Mutating an antibody against archaeal ribonuclease P protein component 1

The starting design is an antibody Fv that sits on the strands and loops of the target, archaeal ribonuclease P protein component 1. All structures and effects here are computed, not measured.

Target: MITPHNILRHELIGLKVEIVSSPNKSLVGIKGRVVDETRNMLFIETEKKVVKIPKALAVFLFHLDNCKVKVDGRLLIGRPEERLKKKIKPLYPY

Starting design: VH: QVQLQESGPGLVKPSETLSLTCTVSGGSLRNYYWSWVRQPPGKGLEWIGYIDYDGYTNYNPSLKSRLTISVDMSKSQFSLTLSSATAADTAVYYCARLGFRRYAYYIDYWGQGTLVTVSS VL: DIVMTQSPLSLPVTPGEPASISCRSSQSLTDEVVENALAWYLQKPGQSPQLLIYLASNRFSGVPDRFSGSGSGTDFTLKISRVEAEDVGVYYCMQSLERPFTFGQGTRLEIK

A model of the two together, with the target as the first chain:
């Protein structure tokens, strides 16, 4: 089960997501479902098509079962297995 | 090998709701999108929409206001309803599985198809 | 919506001869994420469609190697090197770059 406590160490594929902040304002408001990730990129299926978003350029709002969580994309750098090795403080629901 | 089979009434009266179910066997509903496609008699193909096992949907905008696709994991089924049916909804309806490769979707398996006629 | 246009719409062929079907899209089917989001389907008489080619050129499992796909951008071609009687049916291209997914009008291949 994915929670705000473990999201930084969890795979992101399948999660509903929205970009809520970015230095590139054209990214704000992109929403959809994560279909893949690499070390540096998140692939989001929007209503129209799949887009490729640099993790470091966005703050993401992930929709979990009972809550939403904002995650600075810089904290998501690395694939899930790499993130498992990190000691990262838990995030709080939005 | 995954198999898909459509079921539902073959005749629907105008203004009533068209309702179909697809039963999936020989595989899991997980990790795929499940789609509906229709074909009016003697005509081409029109994509309707898809759903995944979590209930995430995407609908053809031309049908979105009347369309609901749903999933029942316990029965290994997904379903289609299209409200306010008209004669233009007369078609063979196919359920289908979407494969995914290099960020592109394609339909890799199709059901047998079922004709739905909208007529008084 | 991306419009898919096929030609020819009717294609009579003698068995053993090659066949070629064109599919054109109203905009490129390649972007920064996906390359050539185009699939080909065959609907044999009385049957549901079946996948032949995905990503413009990749044969689906079990599809004979006499079928080949090529093209990029907006221009795509399906070729059958030697038509057999079992190849009769309607061929559709489909784009999956953007929703709604859209099909060409179909090309009816017939034995003459």
């Amino acid at each position: 089960m994915i929670t705000p406590h473990n999201i930084l160490r969890h795979e992101l594929i399948g999660l509903k997501v929205e970009i809520v902040s970015s230095p590139n304002k054209s990214l704000v408001g992109i929403k959809g479902r994560v279909v893949d990730e690499t070390r540096n990129m998140l692939f989001i299926e929007t209503e129209k098509k799949v887009v490729k978003i640099p993790k470091a350029l966005a703050v993401f709002l992930f929709h979990l079962d009972n809550c939403k969580v904002k995650v600075d994309g810089r904290l998501l750098i690395g694939r899930p297995e790499e993130r498992l090795k990190k000691k990262i403080k838990p995030l709080y629901p939005y | 090998q995954v198999q898909l089979q459509e079921s539902g009434p073959g005749l629907v009266k105008p203004s009533e709701t068209l309702s179909l179910t697809c039963t999936v066997s020989g595989g899991s509903l997980r990790n795929y999108y499940w789609s509906w496609v229709r074909q009016p008699p003697g005509k081409g193909l029109e994509w309707i929409g898809y759903i995944d096992y979590d209930g995430y949907t995407n609908y053809n905008p031309s049908l979105k206001s009347r369309l609901t696709i749903s999933v029942d994991m316990s029965k290994s089924q997904f379903s289609l309803t299209l409200s306010s049916a008209t004669a233009a909804d007369t078609a063979v309806y196919y359920c289908a599985r979407l494969g995914f490769r290099r960020y592109a979707y394609y339909i890799d398996y199709w059901g047998q198809g079922t004709l739905v006629t909208v007529s008084s | 919506d991306i419009v898919m246009t096929q030609s020819p719409l009717s294609l009579p062929v003698t068995p053993g001869e090659p066949a070629s079907i064109s599919c054109r899209s109203s905009q490129s089917l390649t972007d920064e994420v996906v390359e050539n989001a185009l699939a080909w389907y065959l609907q044999k008489p009385g049957q549901s469609p079946q996948l032949l080619i995905y990503l413009a050129s990749n044969r689906f499992s079990g599809v004979p190697d006499r079928f080949s796909g090529s093209g990029s951008g907006t221009d795509f071609t399906l070729k059958i090197s030697r038509v057999e009687a079992e190849d009769v049916g309607v061929y559709y291209c489909m784009q999956s770059l953007e929703r709604p997914f859209t099909f060409g009008q179909g090309t009816r291949l017939e034995i003459k």

Numbering is sequential along each chain. Antibody residues are marked heavy or light, and all others belong to the target.

Heavy Tyr33, Tyr50 and Tyr105 hydrogen-bond to Glu45, which also pairs with light Arg99. Further salt bridges join heavy Asp52 and Asp54 to Arg33, and light Asp31 to Lys49. Heavy Tyr103 and light Val33 rest against Phe43. Each mutant is compared with the baseline, the best design so far.

Mutant 1. What do heavy Y33K and light R99D do? Prediction: The modelled interaction gets weaker. In CDR-H1, heavy Lys33 replaces a hydrogen bond and packing against Glu45 with a salt bridge. In CDR-L3, light Asp99 keeps the backbone bond to Lys48 but loses the arginine's salt bridge to Glu45. An acid may be unwelcome so near that glutamate.

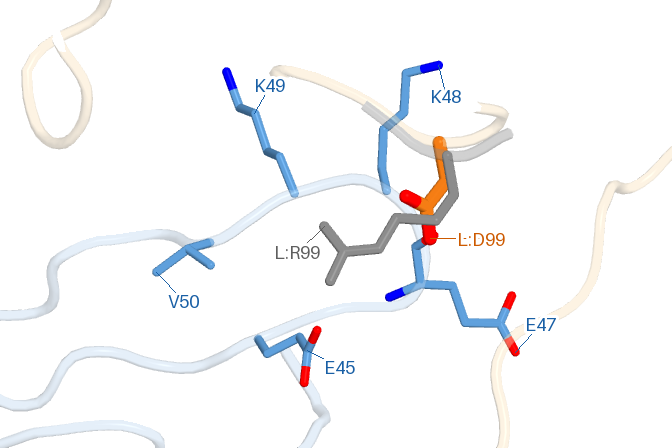
Light R99D near Glu45 and Lys48, with the old side chain gray, the new one orange and target residues blue. Dashes in these pictures mark polar contacts in a single prediction; the text counts only contacts that most of the models share.

Mutant 2. How do heavy D52E, heavy Y105R and light D31S fare? Prediction: They rank far worse. The mutations lengthen the acid facing Arg33, replace a ring bonded to Glu45 and remove the charge facing Lys49. No reliable pose emerges, so the cause is unclear.

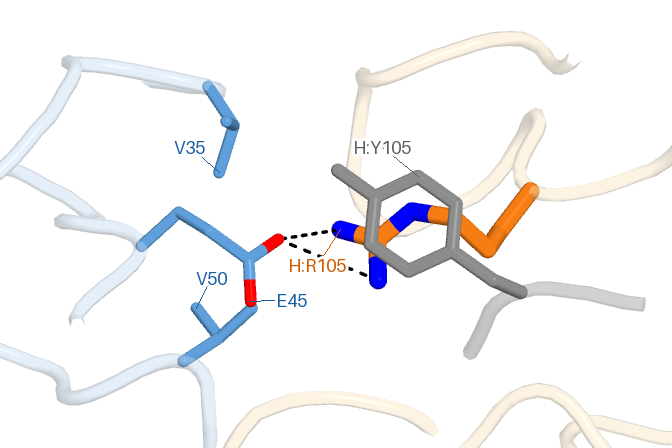
Heavy Y105R beside Val35, Glu45 and Val50.

Mutant 3. What follows from light V33G and R99Y? Prediction: The effect is strongly negative, and the placement becomes uncertain. Light Val33 in CDR-L1 normally lies against Phe43, Val50, Val51 and Lys52. Glycine has no side chain to cover that patch, and tyrosine cannot replace the charge facing Glu45.

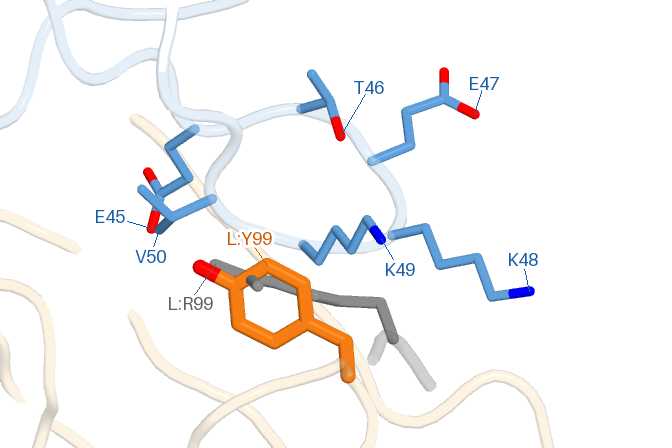
Light R99Y near Glu45 and Lys48.

Mutant 4. What about light D31T with R99N? Prediction: Affinity is expected to be much lower. Neutral side chains cannot make the salt bridges to Lys49 and Glu45, which may be why the model finds no convincing pose.

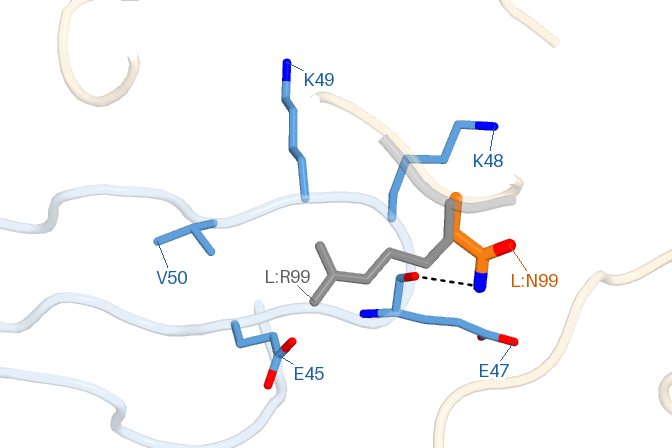
Light R99N with Glu45, Lys48 and Lys49.

Mutant 5. How do heavy D54R, heavy Y103F and light D31Y compare? Prediction: They rank far below the baseline, with no dependable pose. A positive charge replaces an acid beside Arg33, the CDR-H3 hydroxyl bonded to Asp36 disappears, and Lys49 loses its acidic partner. Any of these could contribute.

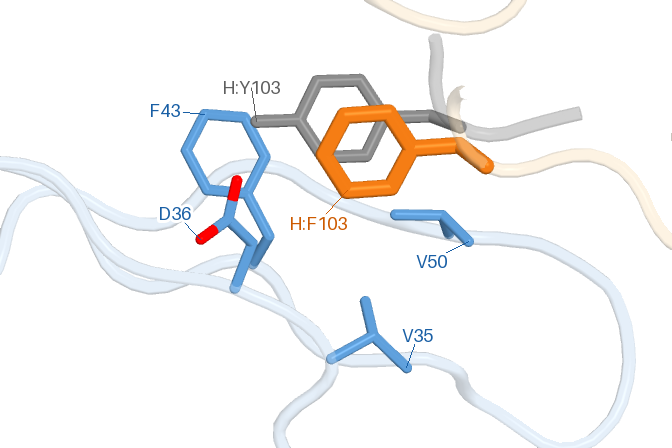
Heavy Y103F beside Asp36 and Phe43.

Mutant 6. What happens with heavy Y56E and Y103R? Prediction: The pair is harmless, ranking about level, and is not kept. In CDR-H2, heavy Glu56 trades packing on Arg33 for a salt bridge to Lys16. Heavy Arg103 pairs with Asp36 and still lies on Phe43, suggesting that a long, positive side chain can do both of the tyrosine's jobs.

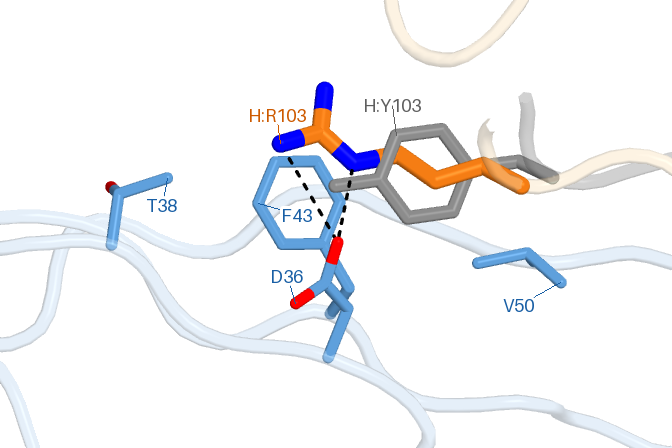
Heavy Y103R beside Asp36 and Phe43.

Mutant 7. And heavy Y103E with light R99G? Prediction: The modelled interaction gets much weaker. The pose is unreliable, but an acid would probably repel Asp36, and glycine removes the side chain that reaches Glu45.

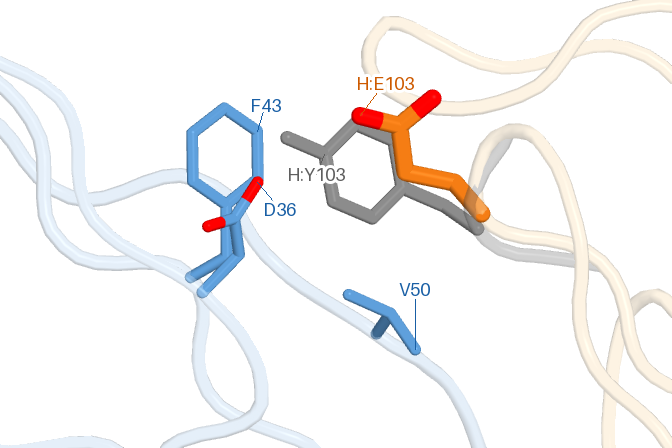
Heavy Y103E near Asp36 and Phe43, with the mutant laid onto the earlier design's pose.

Mutant 8. What is the effect of heavy N58D, F100Y and Y103V? Prediction: It is sharply negative, and no pose can be trusted. An acid replaces the amide bonded to Glu47's backbone, the ring on Val35 gains a hydroxyl, and valine cannot hydrogen-bond to Asp36. Their separate effects are unknown.

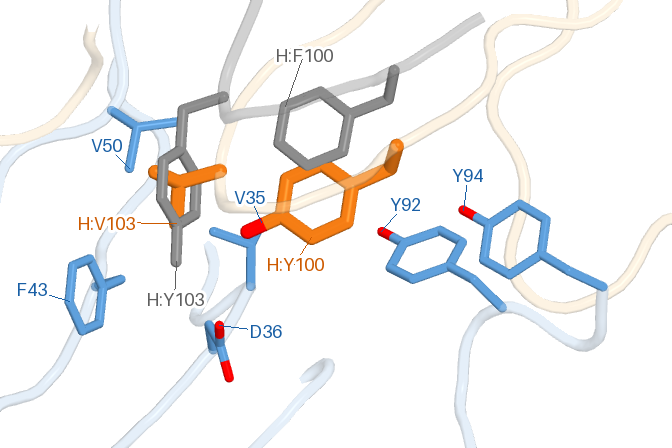
Heavy Y103V and F100Y with Val35, Asp36 and Phe43.

Mutant 9. How do heavy D54S and Y56W perform? Prediction: They rank better and enter the baseline. Heavy Ser54 gives up a salt bridge and only grazes Arg33, but heavy Trp56 spreads across Lys16, Gly32 and Arg33, where tyrosine covered just Arg33. The broader ring plausibly outweighs both that loss and the lost packing of heavy Tyr105 and light Arg99 on Glu45.

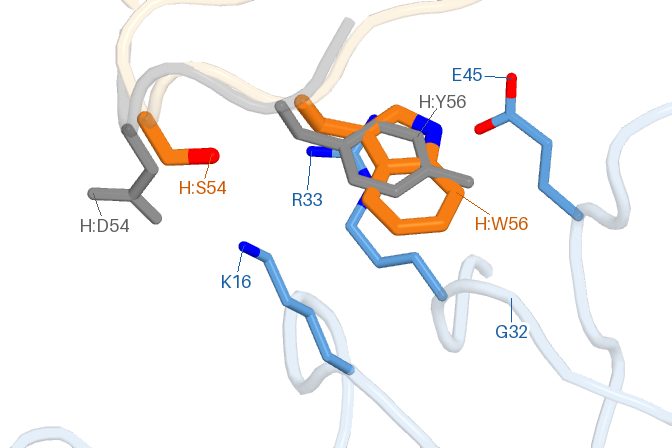
Heavy Y56W and D54S with Lys16, Gly32 and Arg33.

Mutant 10. What do heavy Y33F and light D31E do? Prediction: They are very harmful, leaving the pose unresolved. Phenylalanine lacks the hydroxyl with which heavy Tyr33 now bonds to Arg33 and Glu45, while glutamate lengthens the acid facing Lys49. Either subtle change could upset the polar geometry.

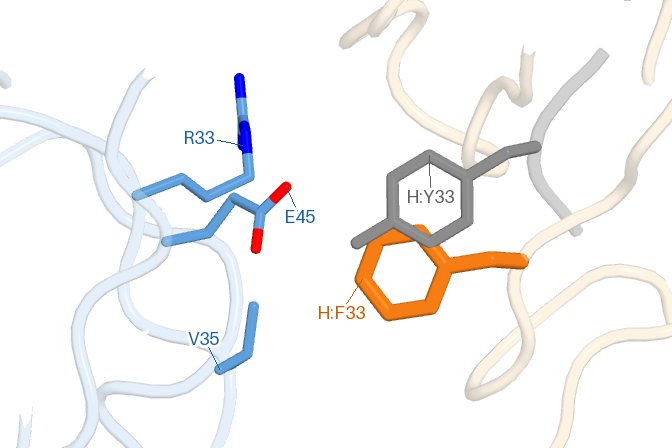
Heavy Y33F near Arg33 and Glu45.

Mutant 11. What comes of heavy Y33N, heavy F100M and light E32D? Prediction: They are helpful, and all are carried forward. Heavy Asn33 bonds to Arg33 but leaves Glu45, and heavy Met100 gives up the ring's packing on Val35 and Val50. Light Asp32 makes a backbone hydrogen bond to Lys52, which the glutamate only skims. Heavy Tyr105 and light Arg99 pack on Glu45 again, and heavy Asp52 settles against Arg33. Smaller side chains may let their neighbours fit more closely.

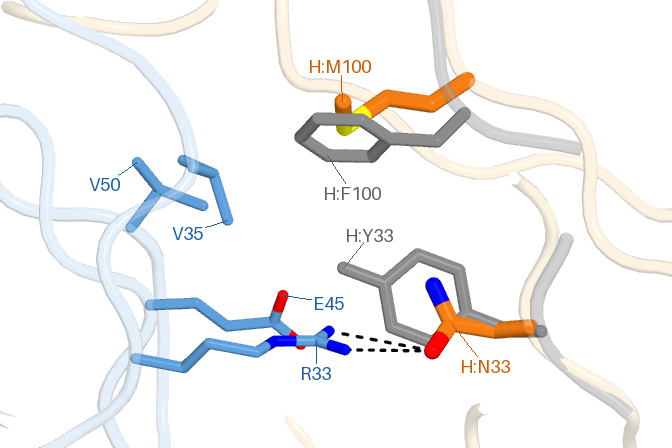
Heavy Y33N and F100M with Arg33, Val35, Glu45 and Val50.

Mutant 12. How do heavy Y50L, Y103I and Y105F fare? Prediction: Expected affinity is far lower. Heavy Leu50 loses steady contact, heavy Ile103 leaves Asp36 and Phe43 for Val50, and heavy Phe105 packs on Glu45 and Val50. The tyrosines' hydrogen bonds to Arg33, Asp36 and Glu45 are gone, and nonpolar contact apparently cannot replace them.

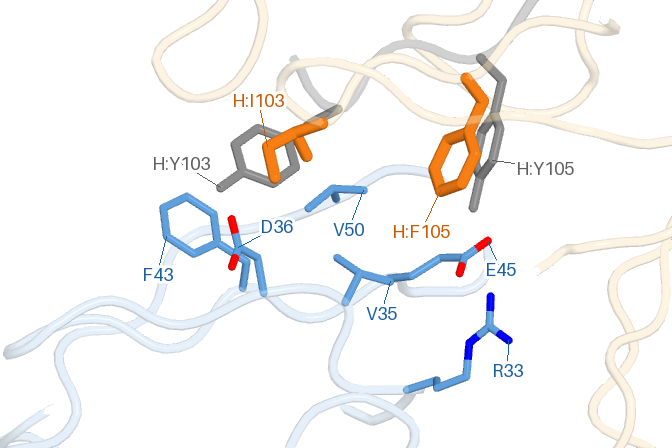
Heavy Y103I and Y105F with Arg33, Asp36, Phe43, Glu45 and Val50.

Mutant 13. What about heavy Y103H with light V33D and L97H? Prediction: This mutant ranks far worse. Heavy His103 preserves the Asp36 bond and Phe43 packing, and light His97, like the leucine, only brushes Lys48 and Lys49. Light Asp33 keeps Lys52 but abandons Phe43, Val50 and Val51, making a charge at this greasy patch the likeliest cause.

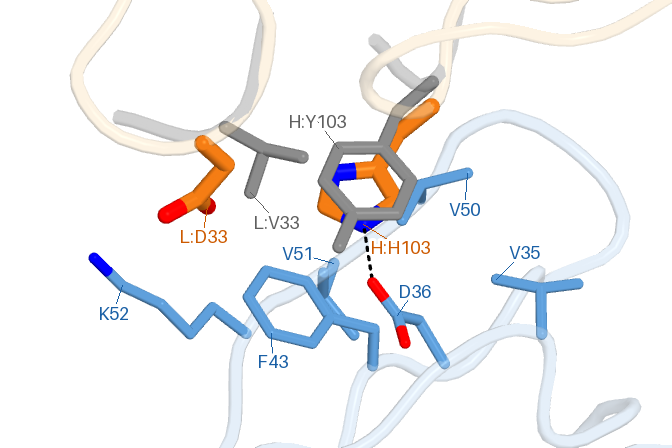
Light V33D and heavy Y103H with Asp36, Phe43, Val50, Val51 and Lys52.

Mutant 14. What follows from heavy D52G, heavy Y103F and light L97M? Prediction: The effect is negative. Heavy Gly52 loses the salt bridge and packing with Arg33. Heavy Phe103 extends its packing to Val35 and Val50 but cannot bond to Asp36, and light Met97 stays peripheral. The missing polar contacts probably outweigh the added packing.

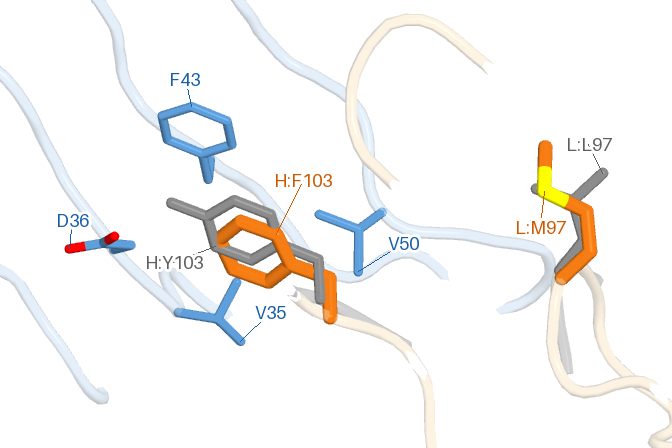
Heavy Y103F and light L97M, with Val35, Asp36, Phe43 and Val50 drawn.

Mutant 15. How do heavy N33Y and light N36G compare? Prediction: The modelled interaction weakens. Heavy Tyr33 regains Glu45, but heavy Asp52 stops packing on Arg33 and heavy Tyr105 on Glu45, which suggests crowding. Light position 36 makes no steady target contact either way, though glycine could loosen its loop.

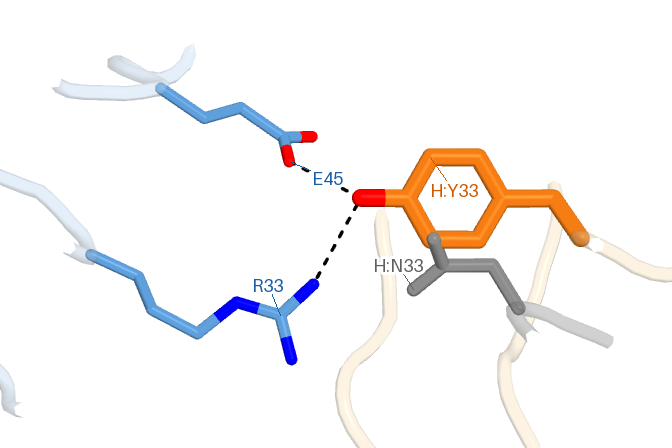
Heavy N33Y between Arg33 and Glu45.

Mutant 16. What happens with heavy N33Y, heavy W56F and light D32L? Prediction: They rank much worse. Heavy Phe56 keeps Arg33 but loses the tryptophan's current reach to Lys16 and Glu45, and light Leu32 loses the backbone bond to Lys52. Heavy Tyr33 contacts Arg33 and Glu45, while heavy Tyr105 again stops packing on Glu45. These losses may add up.

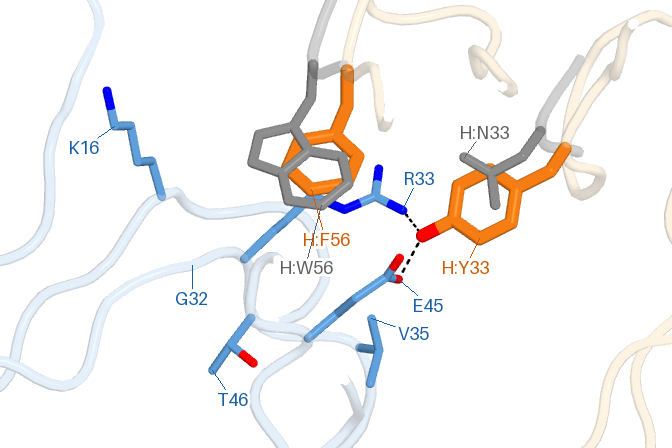
Heavy W56F and N33Y with Lys16, Arg33 and Glu45.

The best design is mutant 11, carrying heavy Y33N, D54S, Y56W and F100M and light E32D. It ranks far above the start, and its predicted interface is moderately confident.

Final design: VH: QVQLQESGPGLVKPSETLSLTCTVSGGSLRNYNWSWVRQPPGKGLEWIGYIDYSGWTNYNPSLKSRLTISVDMSKSQFSLTLSSATAADTAVYYCARLGMRRYAYYIDYWGQGTLVTVSS VL: DIVMTQSPLSLPVTPGEPASISCRSSQSLTDDVVENALAWYLQKPGQSPQLLIYLASNRFSGVPDRFSGSGSGTDFTLKISRVEAEDVGVYYCMQSLERPFTFGQGTRLEIK

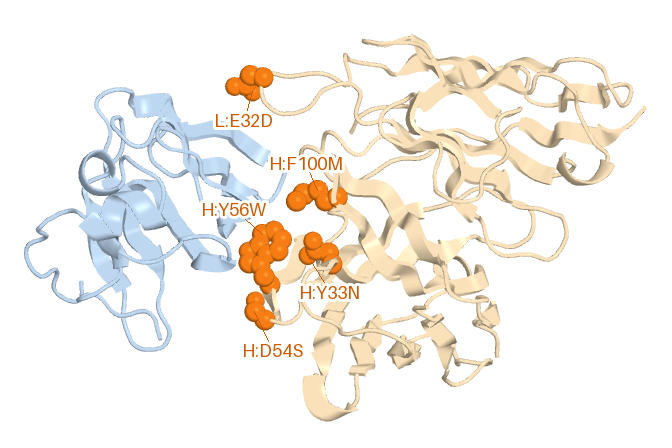
The final complex, with the target pale blue, the binder pale orange and side chains that differ from the start as orange spheres.

What does this target want from a binder? Every mutant combines mutations, so preferences at single positions remain inferences.

Around Arg33, the predictions favor an acid at heavy 52, a small polar residue at heavy 33 and a broad ring at heavy 56. The acid at heavy 54 appears dispensable alongside that ring. For Glu45, they favor tyrosines at heavy 50 and 105 and arginine at light 99.

Heavy 103 appears to need a side chain that both bonds to Asp36 and covers Phe43, such as tyrosine or possibly arginine. Light 33 suits a nonpolar residue against Phe43, Val50 and Val51. Aspartates at light 31 and 32 accompany the best predictions, holding Lys49 and Lys52.

The predictions argue against acids facing Asp36 or Glu45, charge or glycine at light 33, and trading the tyrosines' hydrogen bonds for nonpolar packing alone.